Editing a minibinder against a head-tail adaptor protein

The starting design is a 68-residue minibinder that pairs its second strand with the N-terminal segment of its target, a head-tail adaptor protein from Mycobacteriales. All structures and binding effects here are computed, not measured.

Target: MPRLLLRDSVTLKIGGGRDENDDPIPTQNVPVRAAVIPISGTEQAQRGRSTSLTTYRLVVADARIEQVTTVIWRTKTYTLEGLPMPYRVGGRHHHYEVLMSLGQG

Starting binder: DPSDESFIFAFDGLEYEIDSLEDFEEFVDYVDNIPGDGGYLYVDGHKIDIKDLEEIERVKEEIEAANQ

The two are predicted to dock like this:
């Protein structure tokens, strides 16, 4: 199977929030290999606007990406936009892709 | 020489390490089946049309030679 080169590292924040009893759920920080690719600013530039938020394409092989809504990359917390999209190679699961952007966290 | 160990191909903004003919054939099939403008991959900045059988055969020969 072709090996996707994951040259970056992100931390998955698994858990957190509160359970049905309003008790905190502990957060587990899990480092995983990733590729983090900036989304082109062409769309933003065409509208003549600037934004402080940068959107990245996050690529991981680890299925635990489906369990989180936030990740840490280079000391900043990012919020995932939507659900991770699974990709298959040779009829087998290969990796996930999802957009992420800076959020409060 | 570290360049003998594997080939790195780029597709859709991602890089893939290919170290066998089997992996390369799976990769070409994957690229061919992506909807849209698919059918191209890049190596060392060179654009390769996966429908160009002569170029694909040449790449296969290079992979095979590196694995000898």
């Amino acid at each position: 199977m072709p090996r996707l080169l994951l040259r970056d590292s992100v931390t998955l924040k698994i858990g957190g929030g509160r359970d049905e009893n309003d008790d905190p759920i502990p957060t587990q920080n899990v480092p995983v290999r990733a590729a983090v690719i900036p989304i082109s600013g062409t769309e933003q530039a065409q509208r003549g606007r600037s934004t402080s938020l940068t959107t990245y394409r996050l690529v991981v092989a680890d299925a635990r990406i489906e369990q989180v809504t936030t990740v840490i990359w280079r000391t900043k917390t990012y919020t995932l936009e939507g659900l991770p999209m699974p990709y298959r190679v040779g009829g087998r699961h290969h990796h996930y892709e999802v957009l992420m952007s800076l959020g409060q966290g | 020489d570290p360049s003998d160990e594997s080939f790195i191909f780029a597709f859709d903004g991602l890089e893939y390490e290919i170290d066998s003919l089997e992996d390369f054939e799976e990769f070409v099939d994957y690229v061919d089946n992506i909807p849209g403008d698919g059918g191209y991959l890049y190596v060392d900045g060179h654009k390769i049309d996966i429908k160009d059988l002569e170029e694909i055969e040449r790449v296969k020969e290079e992979i095979e030679a590196a694995n000898q």

On that strand, binder E15 and E17 make backbone hydrogen bonds to target L5 and R3, while binder L14 nestles among target L4, I37, R57 and V59. The binder's first helix covers target M1, P2 and V89, and its acidic residues meet the surrounding arginines. Each design below edits the reference, the best binder so far, and is compared with it.

What do D12S, E15R and F27L do together? Binder D12, in a loop, forms a salt bridge with target R57, E15 forms one with target R7, and helix residue F27 rests on target P2.

Prediction: A loss. S12 hydrogen bonds to target R57, but both salt bridges disappear, which may explain the cost.

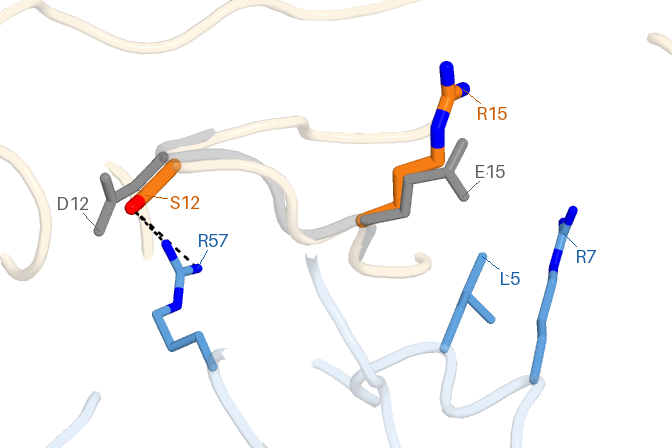
E15R and D12S near target L5, R7 and R57, with old side chains gray, new ones orange and target residues blue. In every panel, a dashed line is a polar contact in that particular model; only those that persist from model to model count as bonds in the text.

How about D12W, E15Y and Y16S? These replace the same two acids, plus a strand tyrosine lying against target L4 and H94.

Prediction: A large loss, with no reliable placement of the binder. Removing two charges and an aromatic contact is a plausible cause.

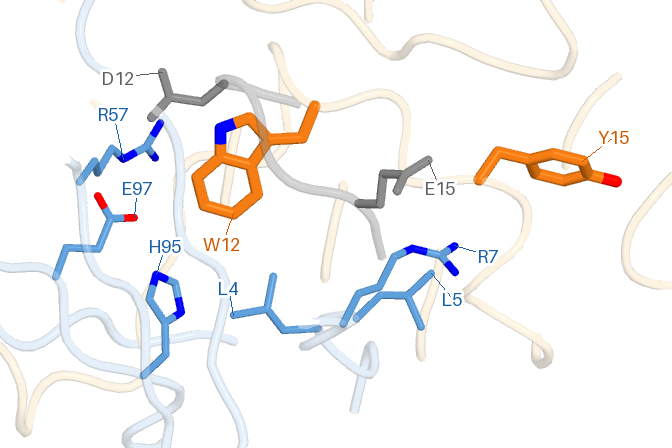
D12W and E15Y, overlaid on the reference pose, near target L5, R7 and R57.

What follows from L14A, E17F and I18A on the pairing strand? L14 occupies the mostly hydrophobic patch around target I37, E17 forms a salt bridge with target R3, and I18 touches target P2.

Prediction: This is expected to be a much weaker binder. Its pose is uncertain, though lost hydrophobic bulk and charge could both contribute.

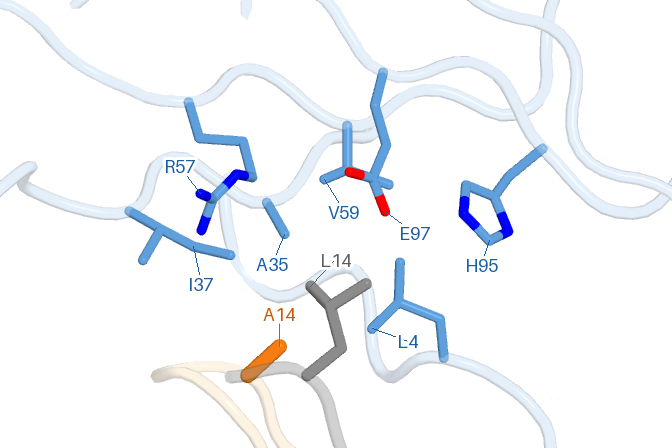
L14A among target L4, I37, R57 and V59.

What does F27A do alone? The binder's phenylalanine ring leans on target P2.

Prediction: The effect is negative. A27 only grazes that proline, while binder Y16 picks up target P2 and R3. Alanine may leave the helix underpacked.

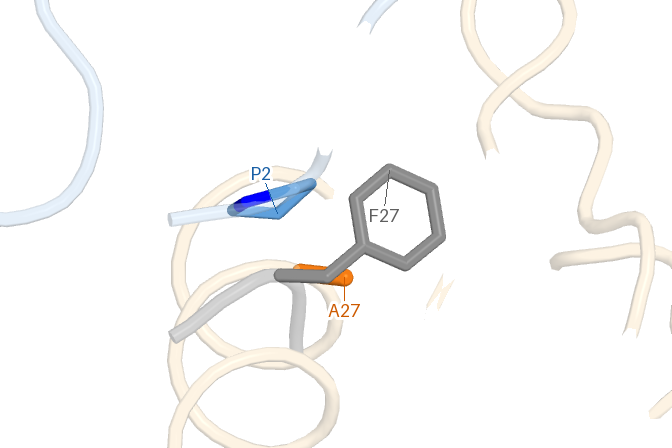
F27A beside target P2.

And F27L alone? It swaps the same ring over target P2 for a branched aliphatic side chain.

Prediction: A gain, and this becomes the reference. As with alanine, residue 27 hardly reaches target P2 and binder Y16 gains that contact, so contacts do not explain the difference. Leucine may fit the binder's own core better. The first design's predicted loss now points toward its other two edits.

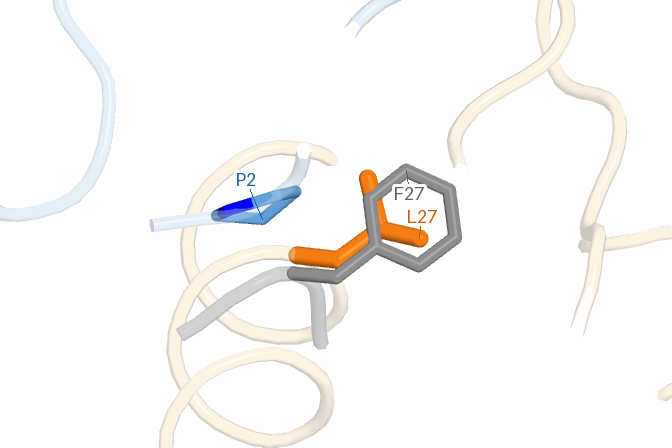
F27L beside target P2.

What happens with Y30F, I34Q and V43L? In the reference, helix residue Y30 lies against target Y87 and V89. Loop residue I34 and third-strand V43 have no lasting target contact.

Prediction: The effect is positive, and all three edits carry forward. F30 keeps both partners, Q34 brushes target Y87, L43 stays off the interface, and binder L14 loses contact with target R57. Dropping the hydroxyl may suit this hydrophobic surface, but no edit can be credited alone.

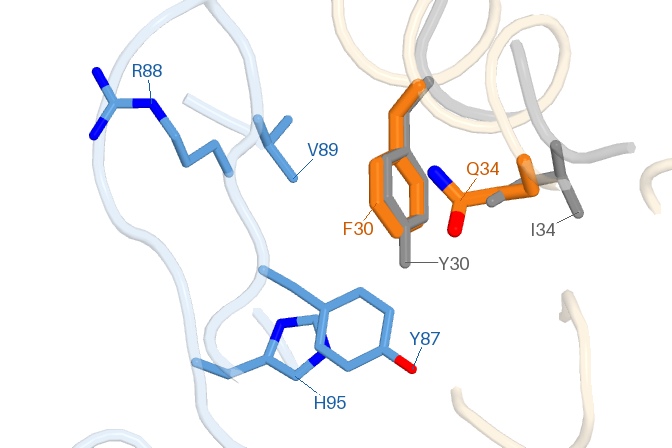
Y30F and I34Q near target Y87, R88, V89 and H95.

Where do D12W, E17H and D23V lead? D12 and E17 pair with target R57 and R3, and helix residue D23 hydrogen bonds to the backbone of target M1.

Prediction: A large loss. Both salt bridges and the bond to target M1 vanish, as does binder E26's bridge to target R92. H17 hydrogen bonds to target R3, but that probably cannot offset removing three acids from beside a basic surface.

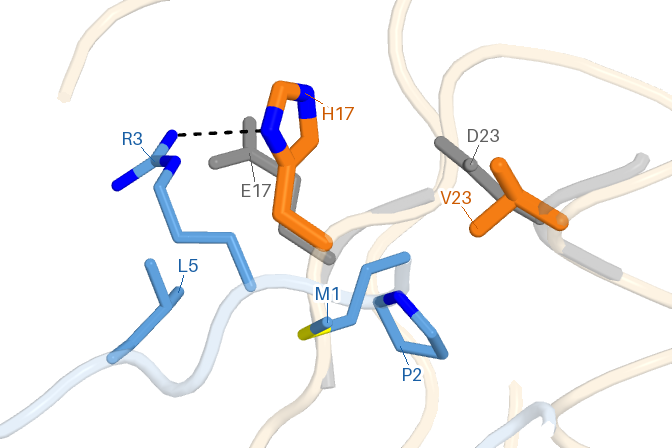
E17H and D23V near target M1, P2, R3 and L5.

What about Y16F, D44K and K51E? Y16 now touches target P2, L4 and H94, while the other two sit in loops without steady target contact.

Prediction: Little change, so the reference stays. F16 keeps the same partners, and binder F30 adds target H95. The ring seems to supply the packing at position 16.

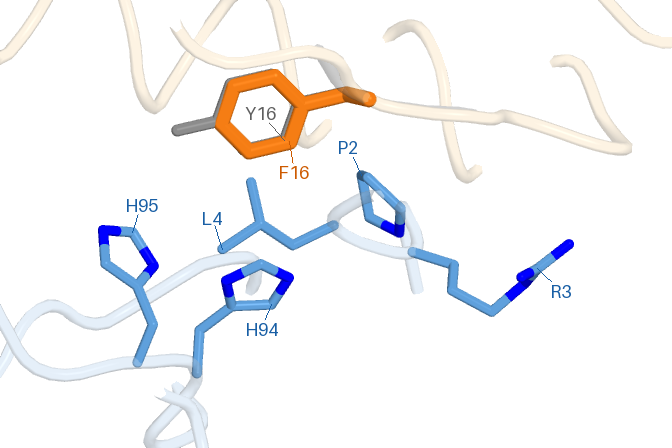
Y16F among target P2, L4 and H94.

How do D12A, E15Q and I18L fare? The two acids pair with target R57 and R7, and I18 meets target P2.

Prediction: A far weaker binder is expected. The backbone bonds survive, Q15 hydrogen bonds to target R7, and L18 still meets target P2. The missing salt bridges are the likeliest cause.

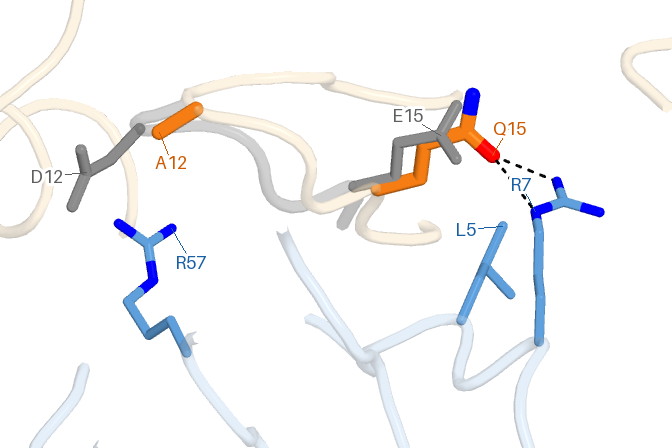
E15Q and D12A near target L5, R7 and R57.

What does L14F do? The strand leucine sits among target L4, I37 and V59.

Prediction: The effect is strongly negative, and no dependable pose emerges. Phenylalanine is also hydrophobic, so its larger, flatter shape is probably the problem.

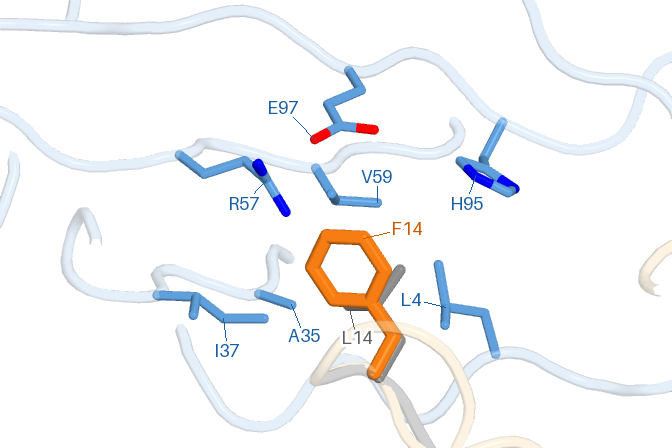
L14F among target L4, A35, I37 and V59.

What comes of E15A, Y16F and E26L? E15 pairs with target R7, Y16 touches target P2, L4 and H94, and helix residue E26 pairs with target R92.

Prediction: No appreciable change. Both salt bridges go, but A15 keeps its backbone bond, and L26 lies against target M1 and P2 as F16 leaves that proline. Either these bridges are dispensable or new packing compensates. This makes binder D12 a likelier source than E15 of the earlier predicted losses.

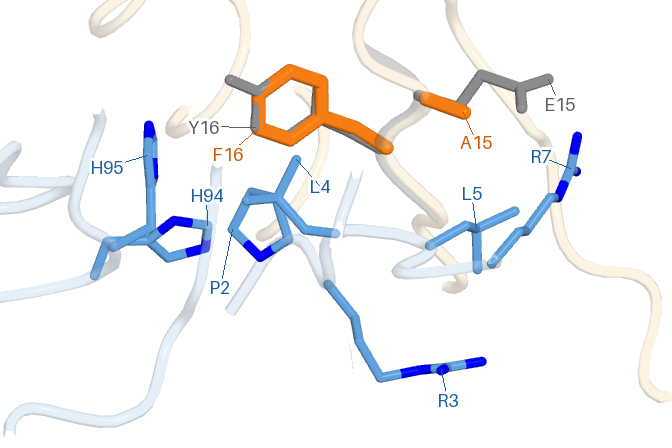
Y16F and E15A near target L4, L5, R7 and H94.

And Y16F by itself? It removes only the hydroxyl from the ring facing target P2, L4 and H94.

Prediction: The effect is neutral. Those contacts persist and binder F30 again reaches target H95, so the hydroxyl appears unnecessary.

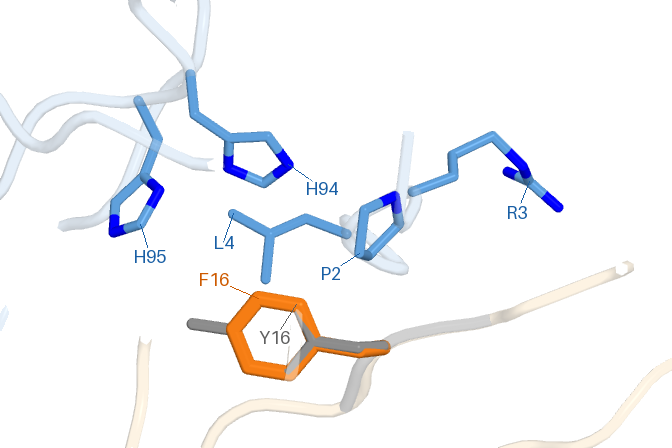
Y16F beside target P2, L4, H94 and H95.

What do I18A, S20T and Q34K bring? I18 contacts target P2. In the binder's loops, S20 has no steady partner and Q34 skims target Y87.

Prediction: Roughly level with the reference. A18 scarcely reaches target P2, and binder Y16 and E26 also leave it, though E26 gains a hydrogen bond to the backbone of target M1. Packing around the proline seems adaptable.

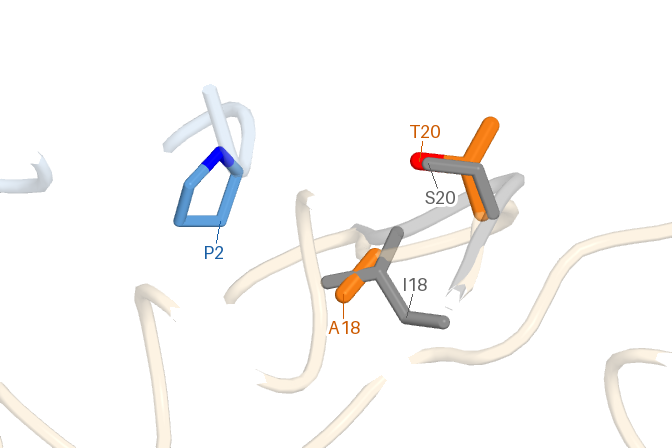
I18A and S20T near target P2.

What about P2V, in the binder's own N-terminal loop? This proline makes no sustained contact with the target.

Prediction: Essentially unchanged. Valine makes none either, as fits a position outside the interface.

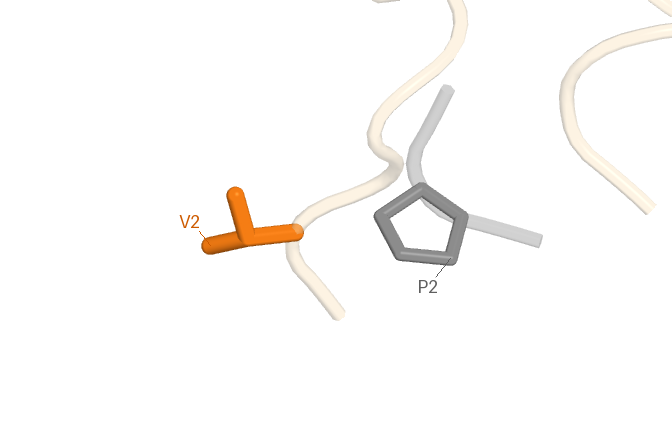
Binder edit P2V, with the old binder overlaid on the new pose.

How do I8L, L14R and E15Q play out? First-strand I8 touches target L5, L14 meets target L4, I37 and V59, and E15 pairs with target R7.

Prediction: A large loss, without a trustworthy pose. Placing arginine in a hydrophobic patch near target R57 is a likely culprit, although the edits are not separated.

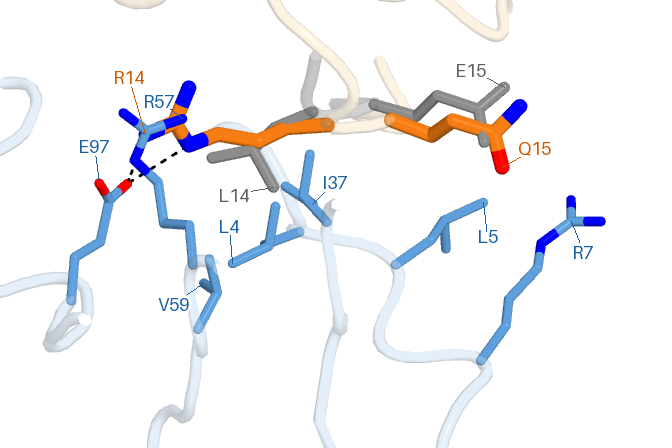
L14R and E15Q near target L4, R7, I37, R57 and V59.

What does I8V do? It shortens the side chain resting on target L5 by one carbon.

Prediction: Neither a gain nor a loss. Valine still reaches target L5, which apparently suffices.

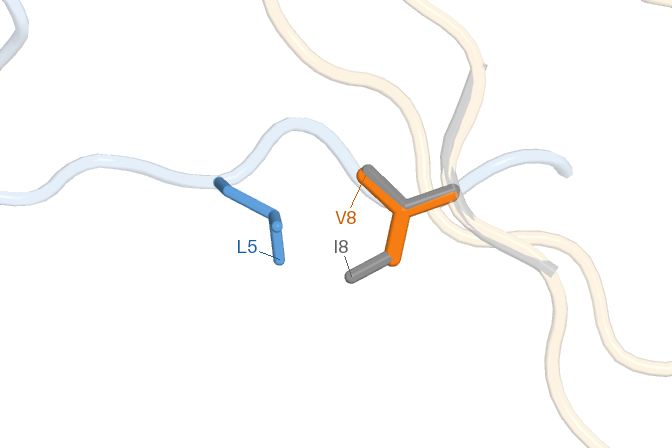
I8V beside target L5.

What results from E15K, E26I and F30Q? The acids pair with target R7 and R92, and F30 covers target Y87 and V89.

Prediction: The effect is strongly negative. Both bridges disappear, and K15 puts positive charge near target R7, although binder E5 now pairs with that arginine. Q30 trades packing for hydrogen bonds to the backbone of target R88 and G90. Losing these acids is tolerated in an earlier design, so repulsion or the missing ring seems more likely responsible.

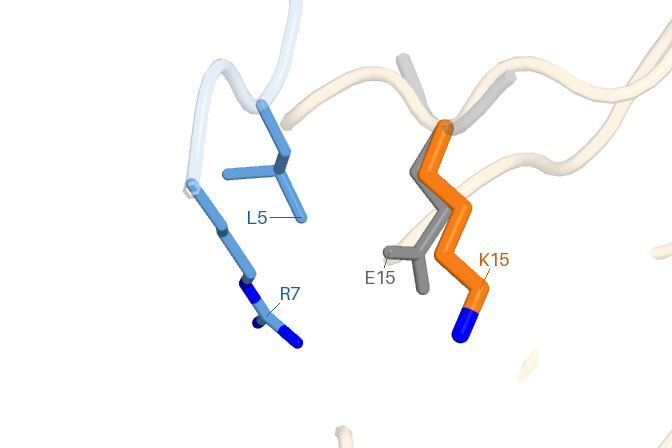
E15K near target L5 and R7.

The best design overall carries F27L, Y30F, I34Q and V43L. It is expected to be a stronger binder than the start, and its interface is modelled with confidence.

Final binder: DPSDESFIFAFDGLEYEIDSLEDFEELVDFVDNQPGDGGYLYLDGHKIDIKDLEEIERVKEEIEAANQ

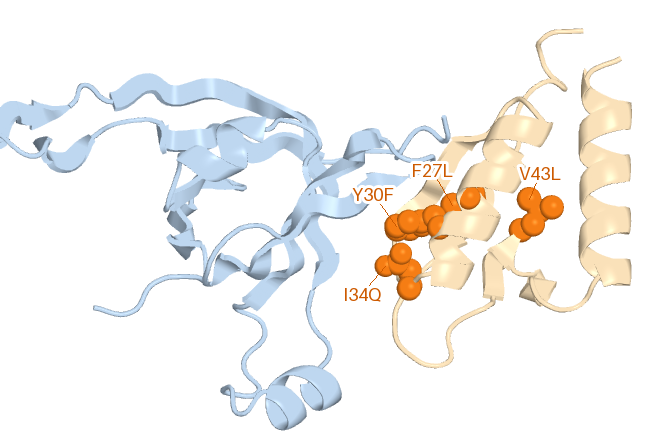
The final complex, with the target pale blue, the binder pale orange and changed side chains as orange spheres.

The predictions favor a binder strand that pairs with the backbone of target R3 and L5, with leucine at position 14 against target L4, I37 and V59. They favor aromatic rings at binder positions 16 and 30, facing target H94 and Y87 respectively, and leucine over phenylalanine or alanine at 27. Binder acids D12, E17 and D23 look worth keeping for target R57, R3 and M1, although none is tested alone, while positions 8 and 18 accept smaller hydrophobic residues. The changes to avoid are a ring at binder position 14 and, on evidence from combined edits, alanine or arginine there, positive charge at 15, or a polar replacement for the ring at 30.